# A helical minibinder on the basic face of a YlxR domain

The surface this binder covers belongs to a YlxR domain-containing protein from Pseudonocardiaceae. Arginines project from its strands and neighbouring loops, and beside them runs an N-terminal loop that offers a phenylalanine, a proline and exposed backbone. All structures and binding effects described here come from computation rather than experiment.

Target sequence: MVRRRGSVFTHNGPVRTCIGCRARTLPSELLRVVVVDGAVVPDTRRRLPGRGAWLHPDPSCLRDAEKRRAFPRAFRVPGPLDVERVRGHLAQQEHQVQGSPRDRQEARKQVDPS

Starting binder, 68 residues: NPFRYLLRNIEYYEVDDIARIGARYAVRRGRREAYRYRRLIYRRLRRLDPDEADDATYNFLYYYRQLQ

Modelled complex:
């Protein structure tokens, strides 16, 4: 592990795939979620036991995961699963970040029918 | 047989743990066997979740190179 730090370090680390948009990225950019009693719960401290799934903290990624029924498949449990705790967490996070949507206006215009 | 145990119980491990544990065993076997270990991990995880299979094998190679 001794290669020159600079070139090896340019995005050189383990990755995870967002269960919503399926982009592969750094775990630090994602929210870990786990299943507890039929509900998908956020695990911000990464301490909850069990297999986790990883999700951008972005409502659009949650919506994509729901459309594909991705959570029941990823957790290998019978669905459907209750995602309202994750949805609430994301909504609260958006309120906390700035109180106003910083870059969200152009994302909103992208609600074309696809 | 720790690698075989990992493969038989792969659904109970976090993706990053699969990669780290697998790479540790692979380092003792040489490069050709390391690619074989990576392929076996991929085949097992692909049945569960193709994205996990991709992530685990990417992370496997990352950790394998760190241990060289």
């Amino acid at each position: 592990m001794v290669r020159r730090r600079g070139s090896v370090f340019t995005h050189n680390g383990p990755v995870r795939t967002c269960i919503g948009c399926r982009a592969r990225t750094l775990p630090s950019e994602l929210l870990r979620v786990v299943v507890v009693d039929g509900a998908v719960v956020p695990d911000t401290r990464r301490r909850l036991p069990g297999r986790g799934a990883w999700l951008h903290p972005d409502p659009s990624c949650l919506r994509d995961a729901e459309k594909r029924r991705a959570f029941p498949r990823a957790f290998r449990v019978p669905g459907p699963l209750d995602v309202e705790r994750v949805r609430g967490h994301l909504a609260q996070q958006e309120h906390q970040v700035q109180g106003s949507p910083r870059d969200r206006q152009e994302a909103r215009k992208q609600v074309d029918p696809s | 047989n720790p690698f075989r145990y990992l493969l038989r119980n792969i659904e109970y491990y976090e993706v990053d743990d699969i990669a780290r544990i697998g790479a540790r065993y692979a380092v003792r076997r040489g490069r050709r066997e390391a690619y074989r270990y990576r392929r076996l991990i991929y085949r097992r995880l692909r049945r569960l979740d193709p994205d996990e299979a991709d992530d685990a094998t990417y992370n496997f190679l990352y950790y394998y190179r760190q241990l060289q």

The binder lays helix 4 along this surface. Its D51, E52 and D55 pair with target R22, R51 and R24, respectively, while its Y58, N59, Y62 and Y63 follow the N-terminal loop. Binder E14, in the loop before helix 2, reaches target R32. Every mutation is made in the binder, and each mutant is compared with the parent sequence, the best design up to that point.

## Along the target's N-terminal loop

With E11R+Y13F+Y62W, predicted binding is improved, and the mutant becomes the parent sequence. In helix 1, R11 turns a glancing contact with target R51 into a backbone hydrogen bond, while loop residue 13 still only grazes that arginine. W62 keeps the tyrosine's packing against target N12, G13 and P14, and its larger ring also reaches F9. This mutant alone cannot separate the three contributions.

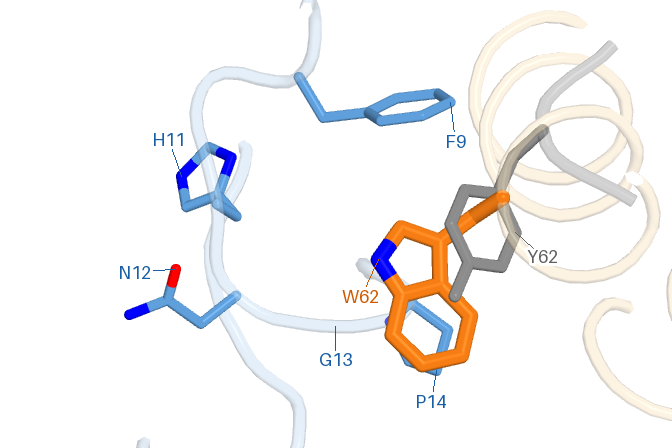
Y62W, with the old side chain in gray, the new one in orange and target F9, H11, N12, G13 and P14 in blue. The close-ups each come from a single predicted structure, whose polar contacts are dashed; some don't hold up in repeat predictions, and the text doesn't count them.

V15Q+N59L greatly reduces predicted binding. In helix 2, Q15 gives up the valine's packing against target R16. L59 still rests on target P14, but lacks the amide that bonded to the backbone of target V15. The binder shifts, gaining salt bridges to target R16 and R73 while its D51 and D55 lose contacts with target T17.

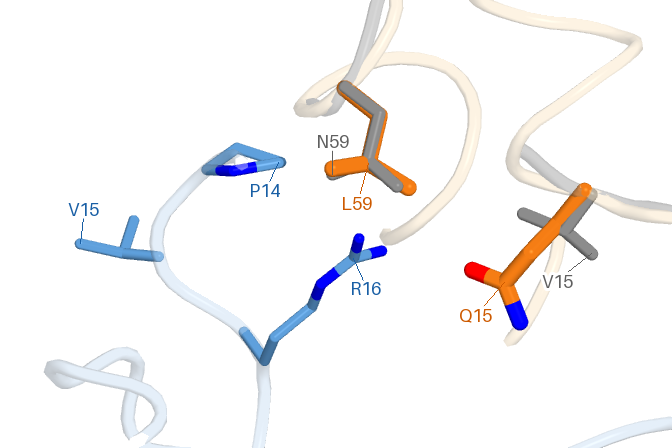
V15Q+N59L near target P14, V15 and R16, with the old binder laid onto the new pose.

## Between the arginines and the loop

E14Q+D51Q+R65S is expected to hurt badly. Hydrogen bonds replace the salt bridges from binder E14 to target R32 and from binder D51 to target R22, while S65 in helix 4 still touches target F9. Removing two negative charges opposite a basic surface is the likely cost, though neither change is isolated.

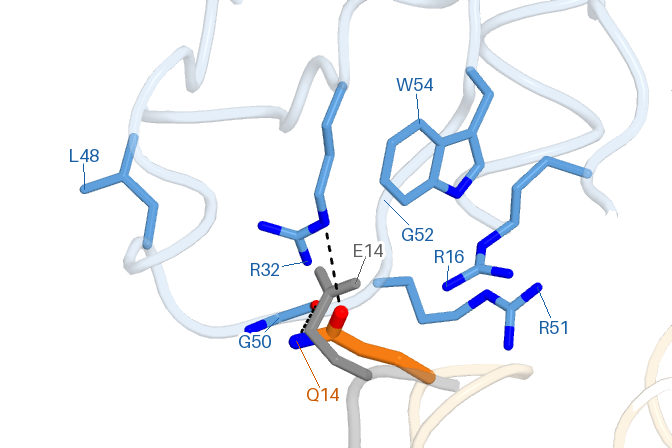
E14Q among target R16, R32, G50, R51, G52 and W54.

For D51E, predicted binding is sharply reduced. Glutamate retains the packing against target T17 and the salt bridge to R22, and even adds packing against R22, so the contacts do not explain the loss. The extra methylene may be hard to accommodate here.

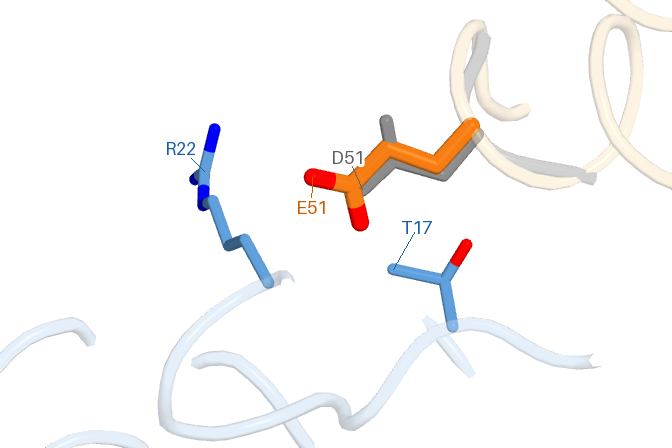
D51E beside target T17 and R22.

The reversion W62Y reduces predicted binding. Tyrosine still covers target N12, G13 and P14 but no longer reaches F9. This isolates a benefit of the tryptophan, probably the broader surface its indole presents to the loop.

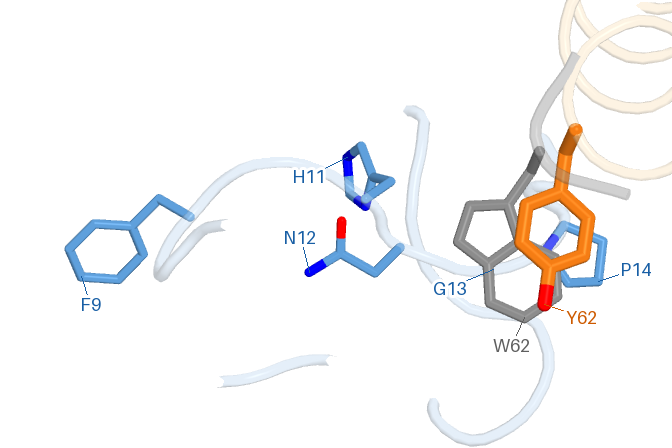
W62Y against target F9, H11, N12, G13 and P14.

R11H+D51A+W62Y brings a large reduction in predicted binding. H11 lies against target R76, replacing the backbone hydrogen bond to target R51. A51 touches target T17 but cannot pair with R22, and Y62 gains a hydrogen bond to the target N12 backbone while losing F9. The drop exceeds that of W62Y alone, suggesting an added cost at position 11, position 51 or both.

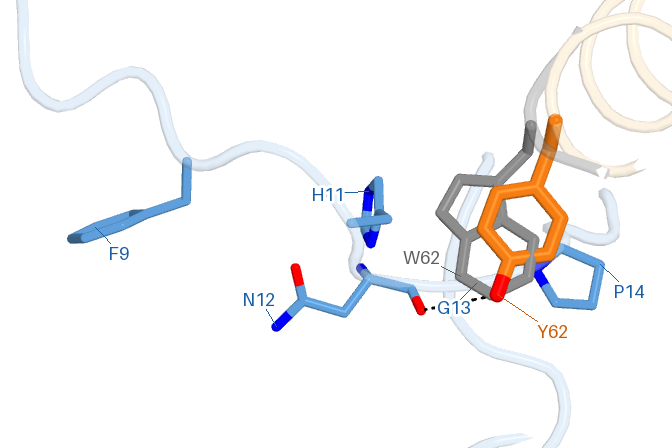
W62Y in the triple mutant, with target F9, H11, N12, G13 and P14.

E14D is expected to hurt binding. The shorter acid keeps its hydrogen bond to the target G52 backbone, but pairs with target R16 instead of R32 and stops packing against R51. Binder W62 also loses contact with target N12. With charge conserved, side-chain reach is the likely difference.

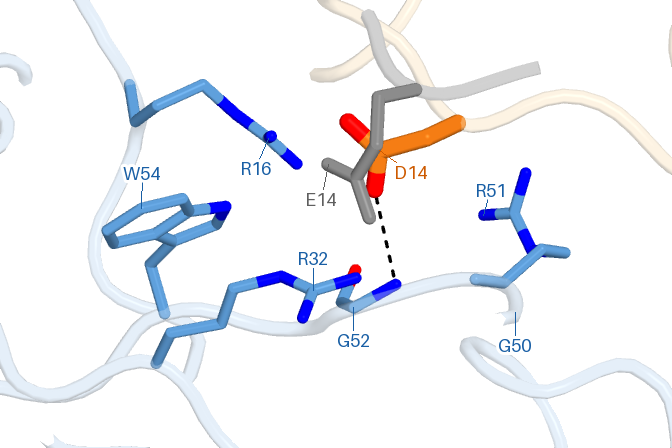
E14D with target R16, R32, G50, R51, G52 and W54.

## Helix 3 and the start of helix 4

R47T leaves predicted binding essentially unchanged and is not carried forward. This helix 3 arginine only brushes target R76, and threonine finds no lasting partner, so there appears to be little to lose.

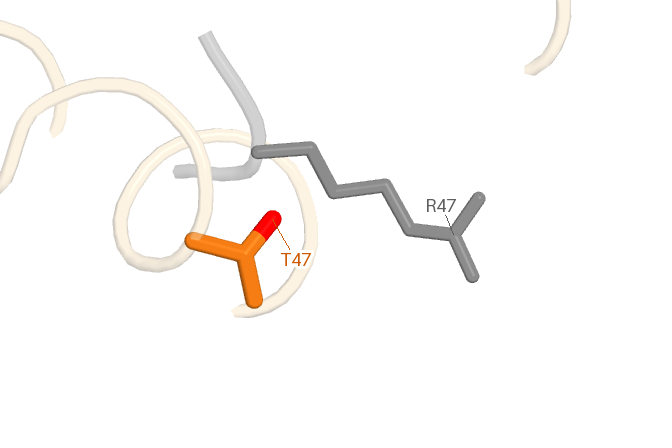
R47T, with no target residue close enough to be drawn.

E52D is expected to help, and it joins the parent sequence. Both acids form a salt bridge with target R51, so the contacts give no clear reason for the gain. Aspartate has one fewer rotatable bond and may give up less freedom in making the same pairing.

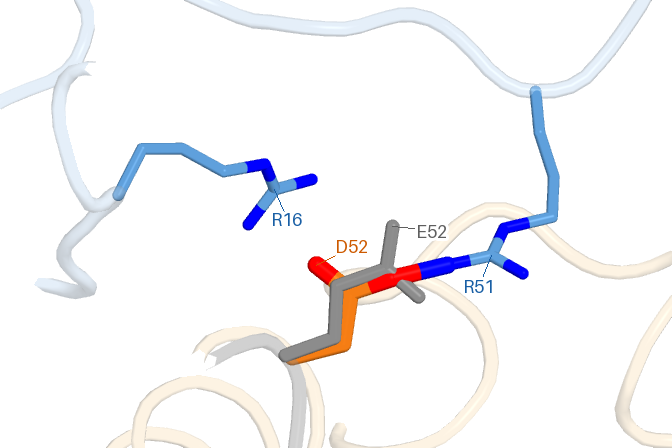
E52D beside target R16 and R51.

With Y35M, predicted binding is about the same, and the parent sequence keeps its tyrosine. Neither side chain makes steady contact with the target from this helix 3 position, which fits the neutral result.

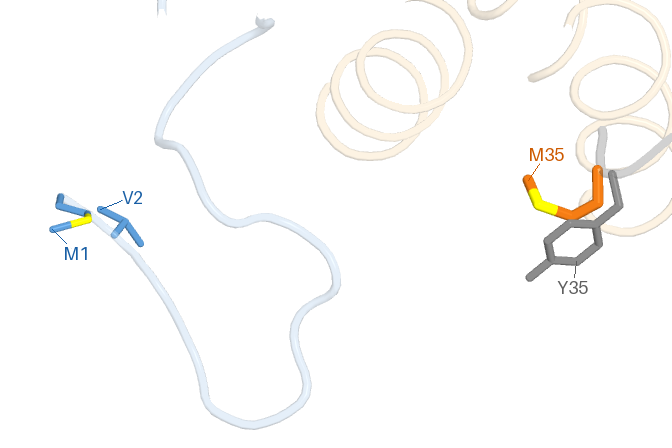
Y35M with target M1 and V2.

## The face formed by helices 2 and 4

V15E+D51Q+N59H greatly reduces predicted binding. In the parent sequence, these positions supply packing against target R16, a salt bridge to target R22 and a hydrogen bond to the target V15 backbone. The mutant cannot be placed reliably on the target, so its contacts are unknown and no single mutation can be blamed.

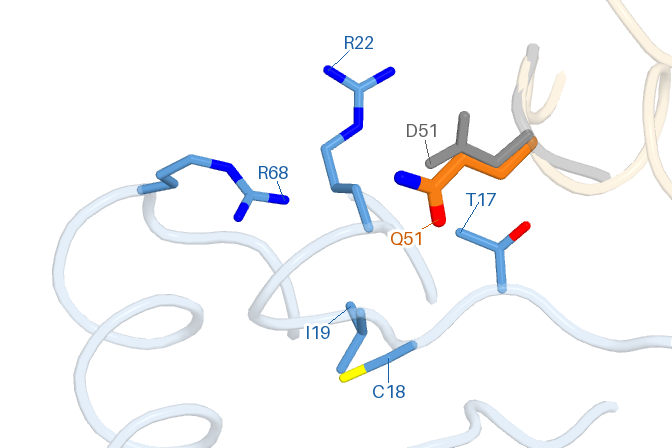
D51Q near target T17, C18, I19, R22 and R68, with the mutant laid onto the earlier design's pose.

W62K is expected to hurt severely. The tryptophan spans target F9, N12, G13 and P14, whereas the lysine mutant has no well-defined binding mode. A flexible, charged chain is probably a poor substitute for a flat ring on this loop, especially on a target already rich in positive charge.

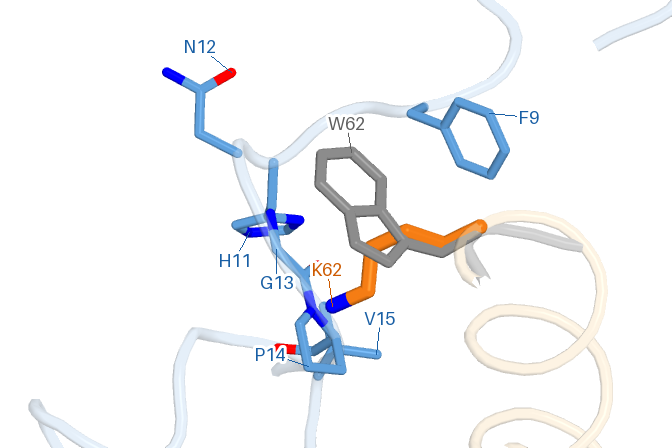
W62K near target F9, N12, G13 and P14, with the mutant laid onto the earlier design's pose.

Predicted binding falls steeply with D16L. The helix 2 aspartate hardly meets target P14, while leucine packs against both P14 and R16. However, binder Y58 loses its packing against target F9 and its hydrogen bonds to the backbone of target T10 and H11. The local gain may come at the expense of the fit along the loop, and it also removes a negative charge.

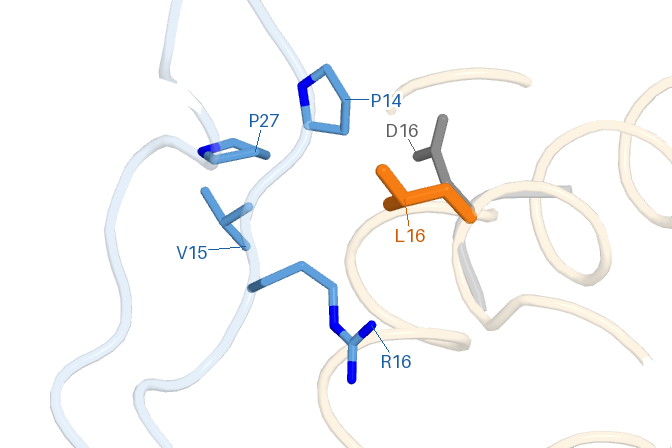
D16L beside target P14, V15, R16 and P27.

D52W strongly reduces predicted binding. The indole lies against target R51, but the salt bridge is gone. Since both aspartate and glutamate make that bridge, the position appears to need charge more than contact area.

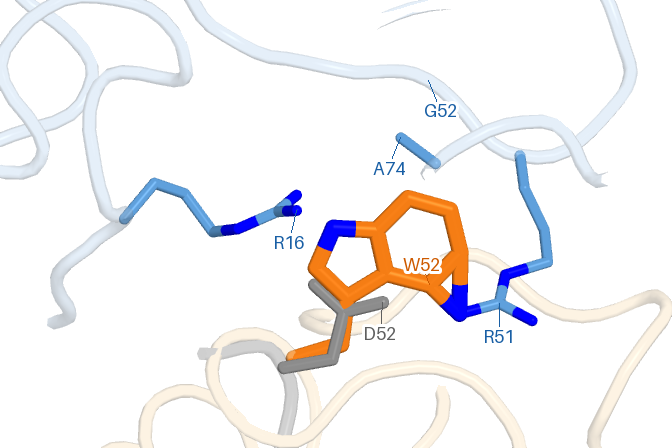
D52W with target R16, R51, G52 and A74.

D54N+D55Q is expected to hurt greatly. In the parent sequence, D54 only skims target R24, whereas D55 forms a salt bridge with it, packs against target R16 and T17, and hydrogen-bonds to both the backbone and side chain of T17. No dependable complex emerges for the mutant. Position 55 is the likelier cause, although both charges are removed together.

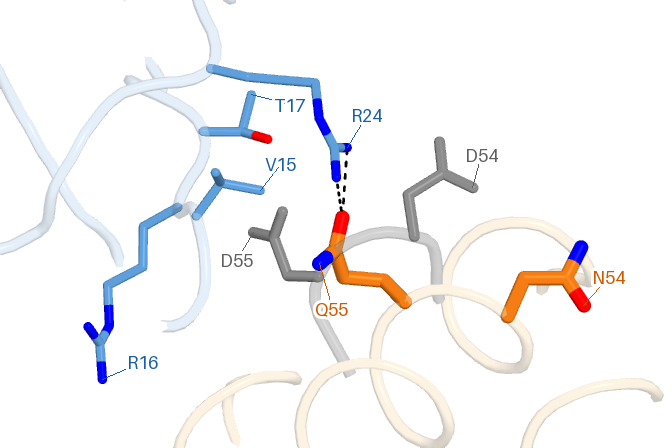
D54N+D55Q near target V15, R16, T17 and R24.

With D55G alone, predicted binding is much reduced. Glycine loses the hydrogen bonds and salt bridge, leaving only faint contact with target V15 and R24. Binder E14 and V15 also lose contacts with target R16, and new contacts elsewhere apparently do not compensate. The aspartate seems to anchor helix 4 on the target strand.

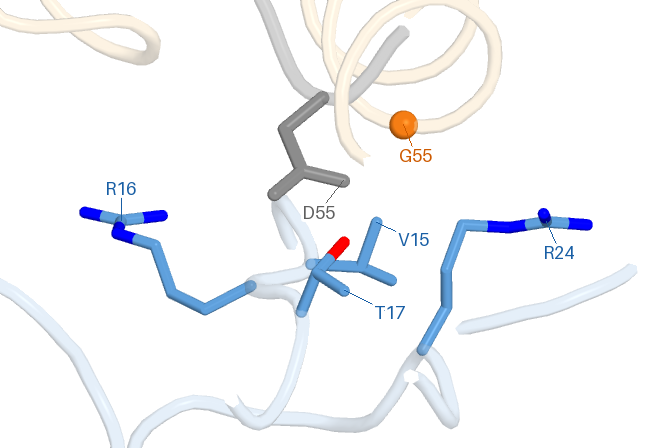
D55G near target V15, R16, T17 and R24.

## Helix 3 and the loop before helix 2

R31P+L40R improves predicted binding, and both mutations pass into the parent sequence. Neither helix 3 position has a steady target contact before or after. Elsewhere, binder E14 exchanges its hydrogen bond to target G52 for a backbone-to-backbone bond with G50, binder D16 settles against target P14, and binder L48 moves its packing from target R76 to R51. An indirect effect on the binder's shape is plausible, but it cannot be assigned to either mutation.

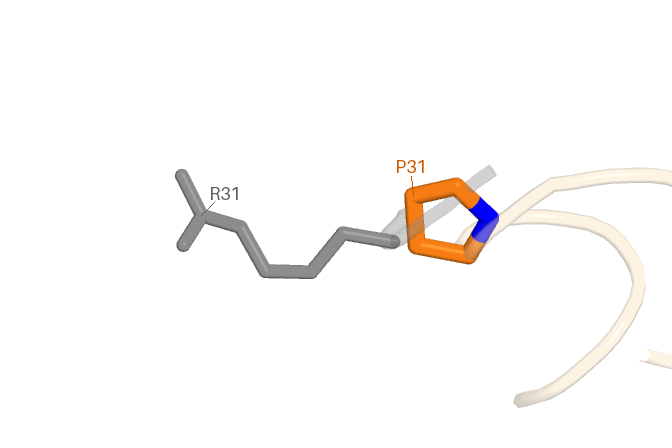
R31P, with no target residue near enough to be drawn.

For F13L+E14D, predicted binding is greatly reduced. Residue 13 stays at the fringe of target G50 and R51. D14 keeps the salt bridges to target R16 and R32, but bonds to the backbone of G52 instead of G50 and loses its hydrogen bond and packing with W54. Binder Y58 also loses contacts with target F9 and T10. The result agrees with E14D alone, though F13L may add to the cost.

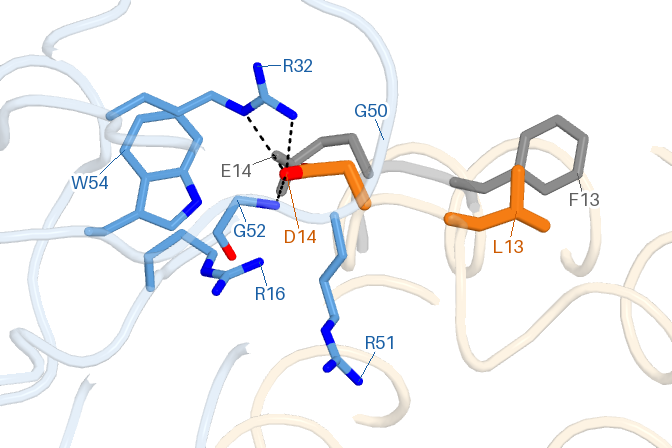
F13L+E14D among target R16, R32, G50, R51, G52 and W54.

E14L+V15E+D51Q is expected to hurt heavily. It removes the carboxylates that pair with target R16, R32 and R22, and puts a charge where valine packed against target R16. The mutant's position on the target is too uncertain to assign contacts, but the new acid at 15 apparently cannot make up for what is lost.

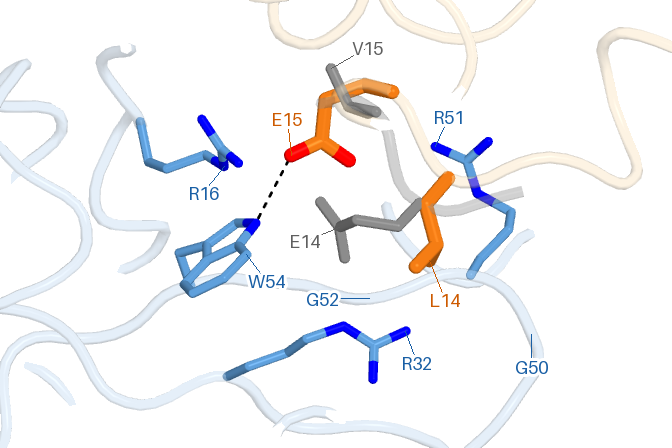
E14L+V15E near target R16, R32, G50, R51, G52 and W54.

## The whole interface

The best design carries E11R+Y13F+R31P+L40R+E52D+Y62W. Its predicted binding is greatly improved over the start, and its interface is modelled with confidence.

Final binder: NPFRYLLRNIRYFEVDDIARIGARYAVRRGPREAYRYRRRIYRRLRRLDPDDADDATYNFLWYYRQLQ

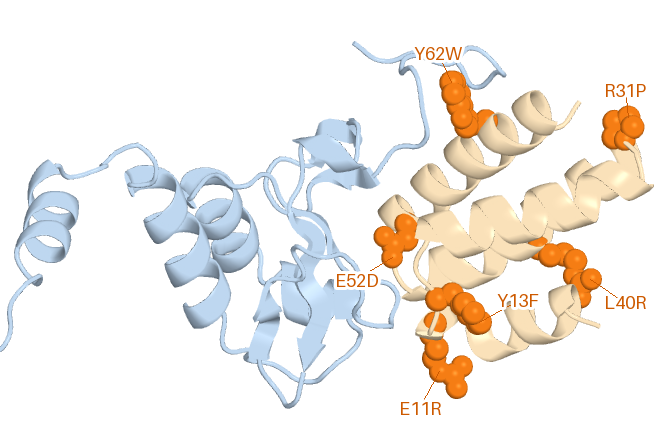
The final complex, with the target in pale blue, the binder in pale orange and side chains that differ from the start as orange spheres.

Opposite the target's arginines, the predictions favor acids of particular lengths. Binder position 14 suits glutamate, which reaches target R16, R32 and W54. Helix 4 suits aspartates: D51 for target R22, D52 for target R16 and R51, and D55 for target R16, T17 and R24.

Along the target's N-terminal loop, the predictions favor tryptophan at binder position 62, spanning target F9 and P14. Binder Y58 and N59 add hydrogen bonds to the loop's backbone, and binder V15 offers a small nonpolar surface to target R16, although none of these three is tested alone. Binder positions 35 and 47 tolerate the substitutions tried.

The predictions argue against removing the interface acids, shortening E14, lengthening D51, placing lysine at 62, or trading the aspartate at 16 or 52 for a bulky hydrophobic side chain.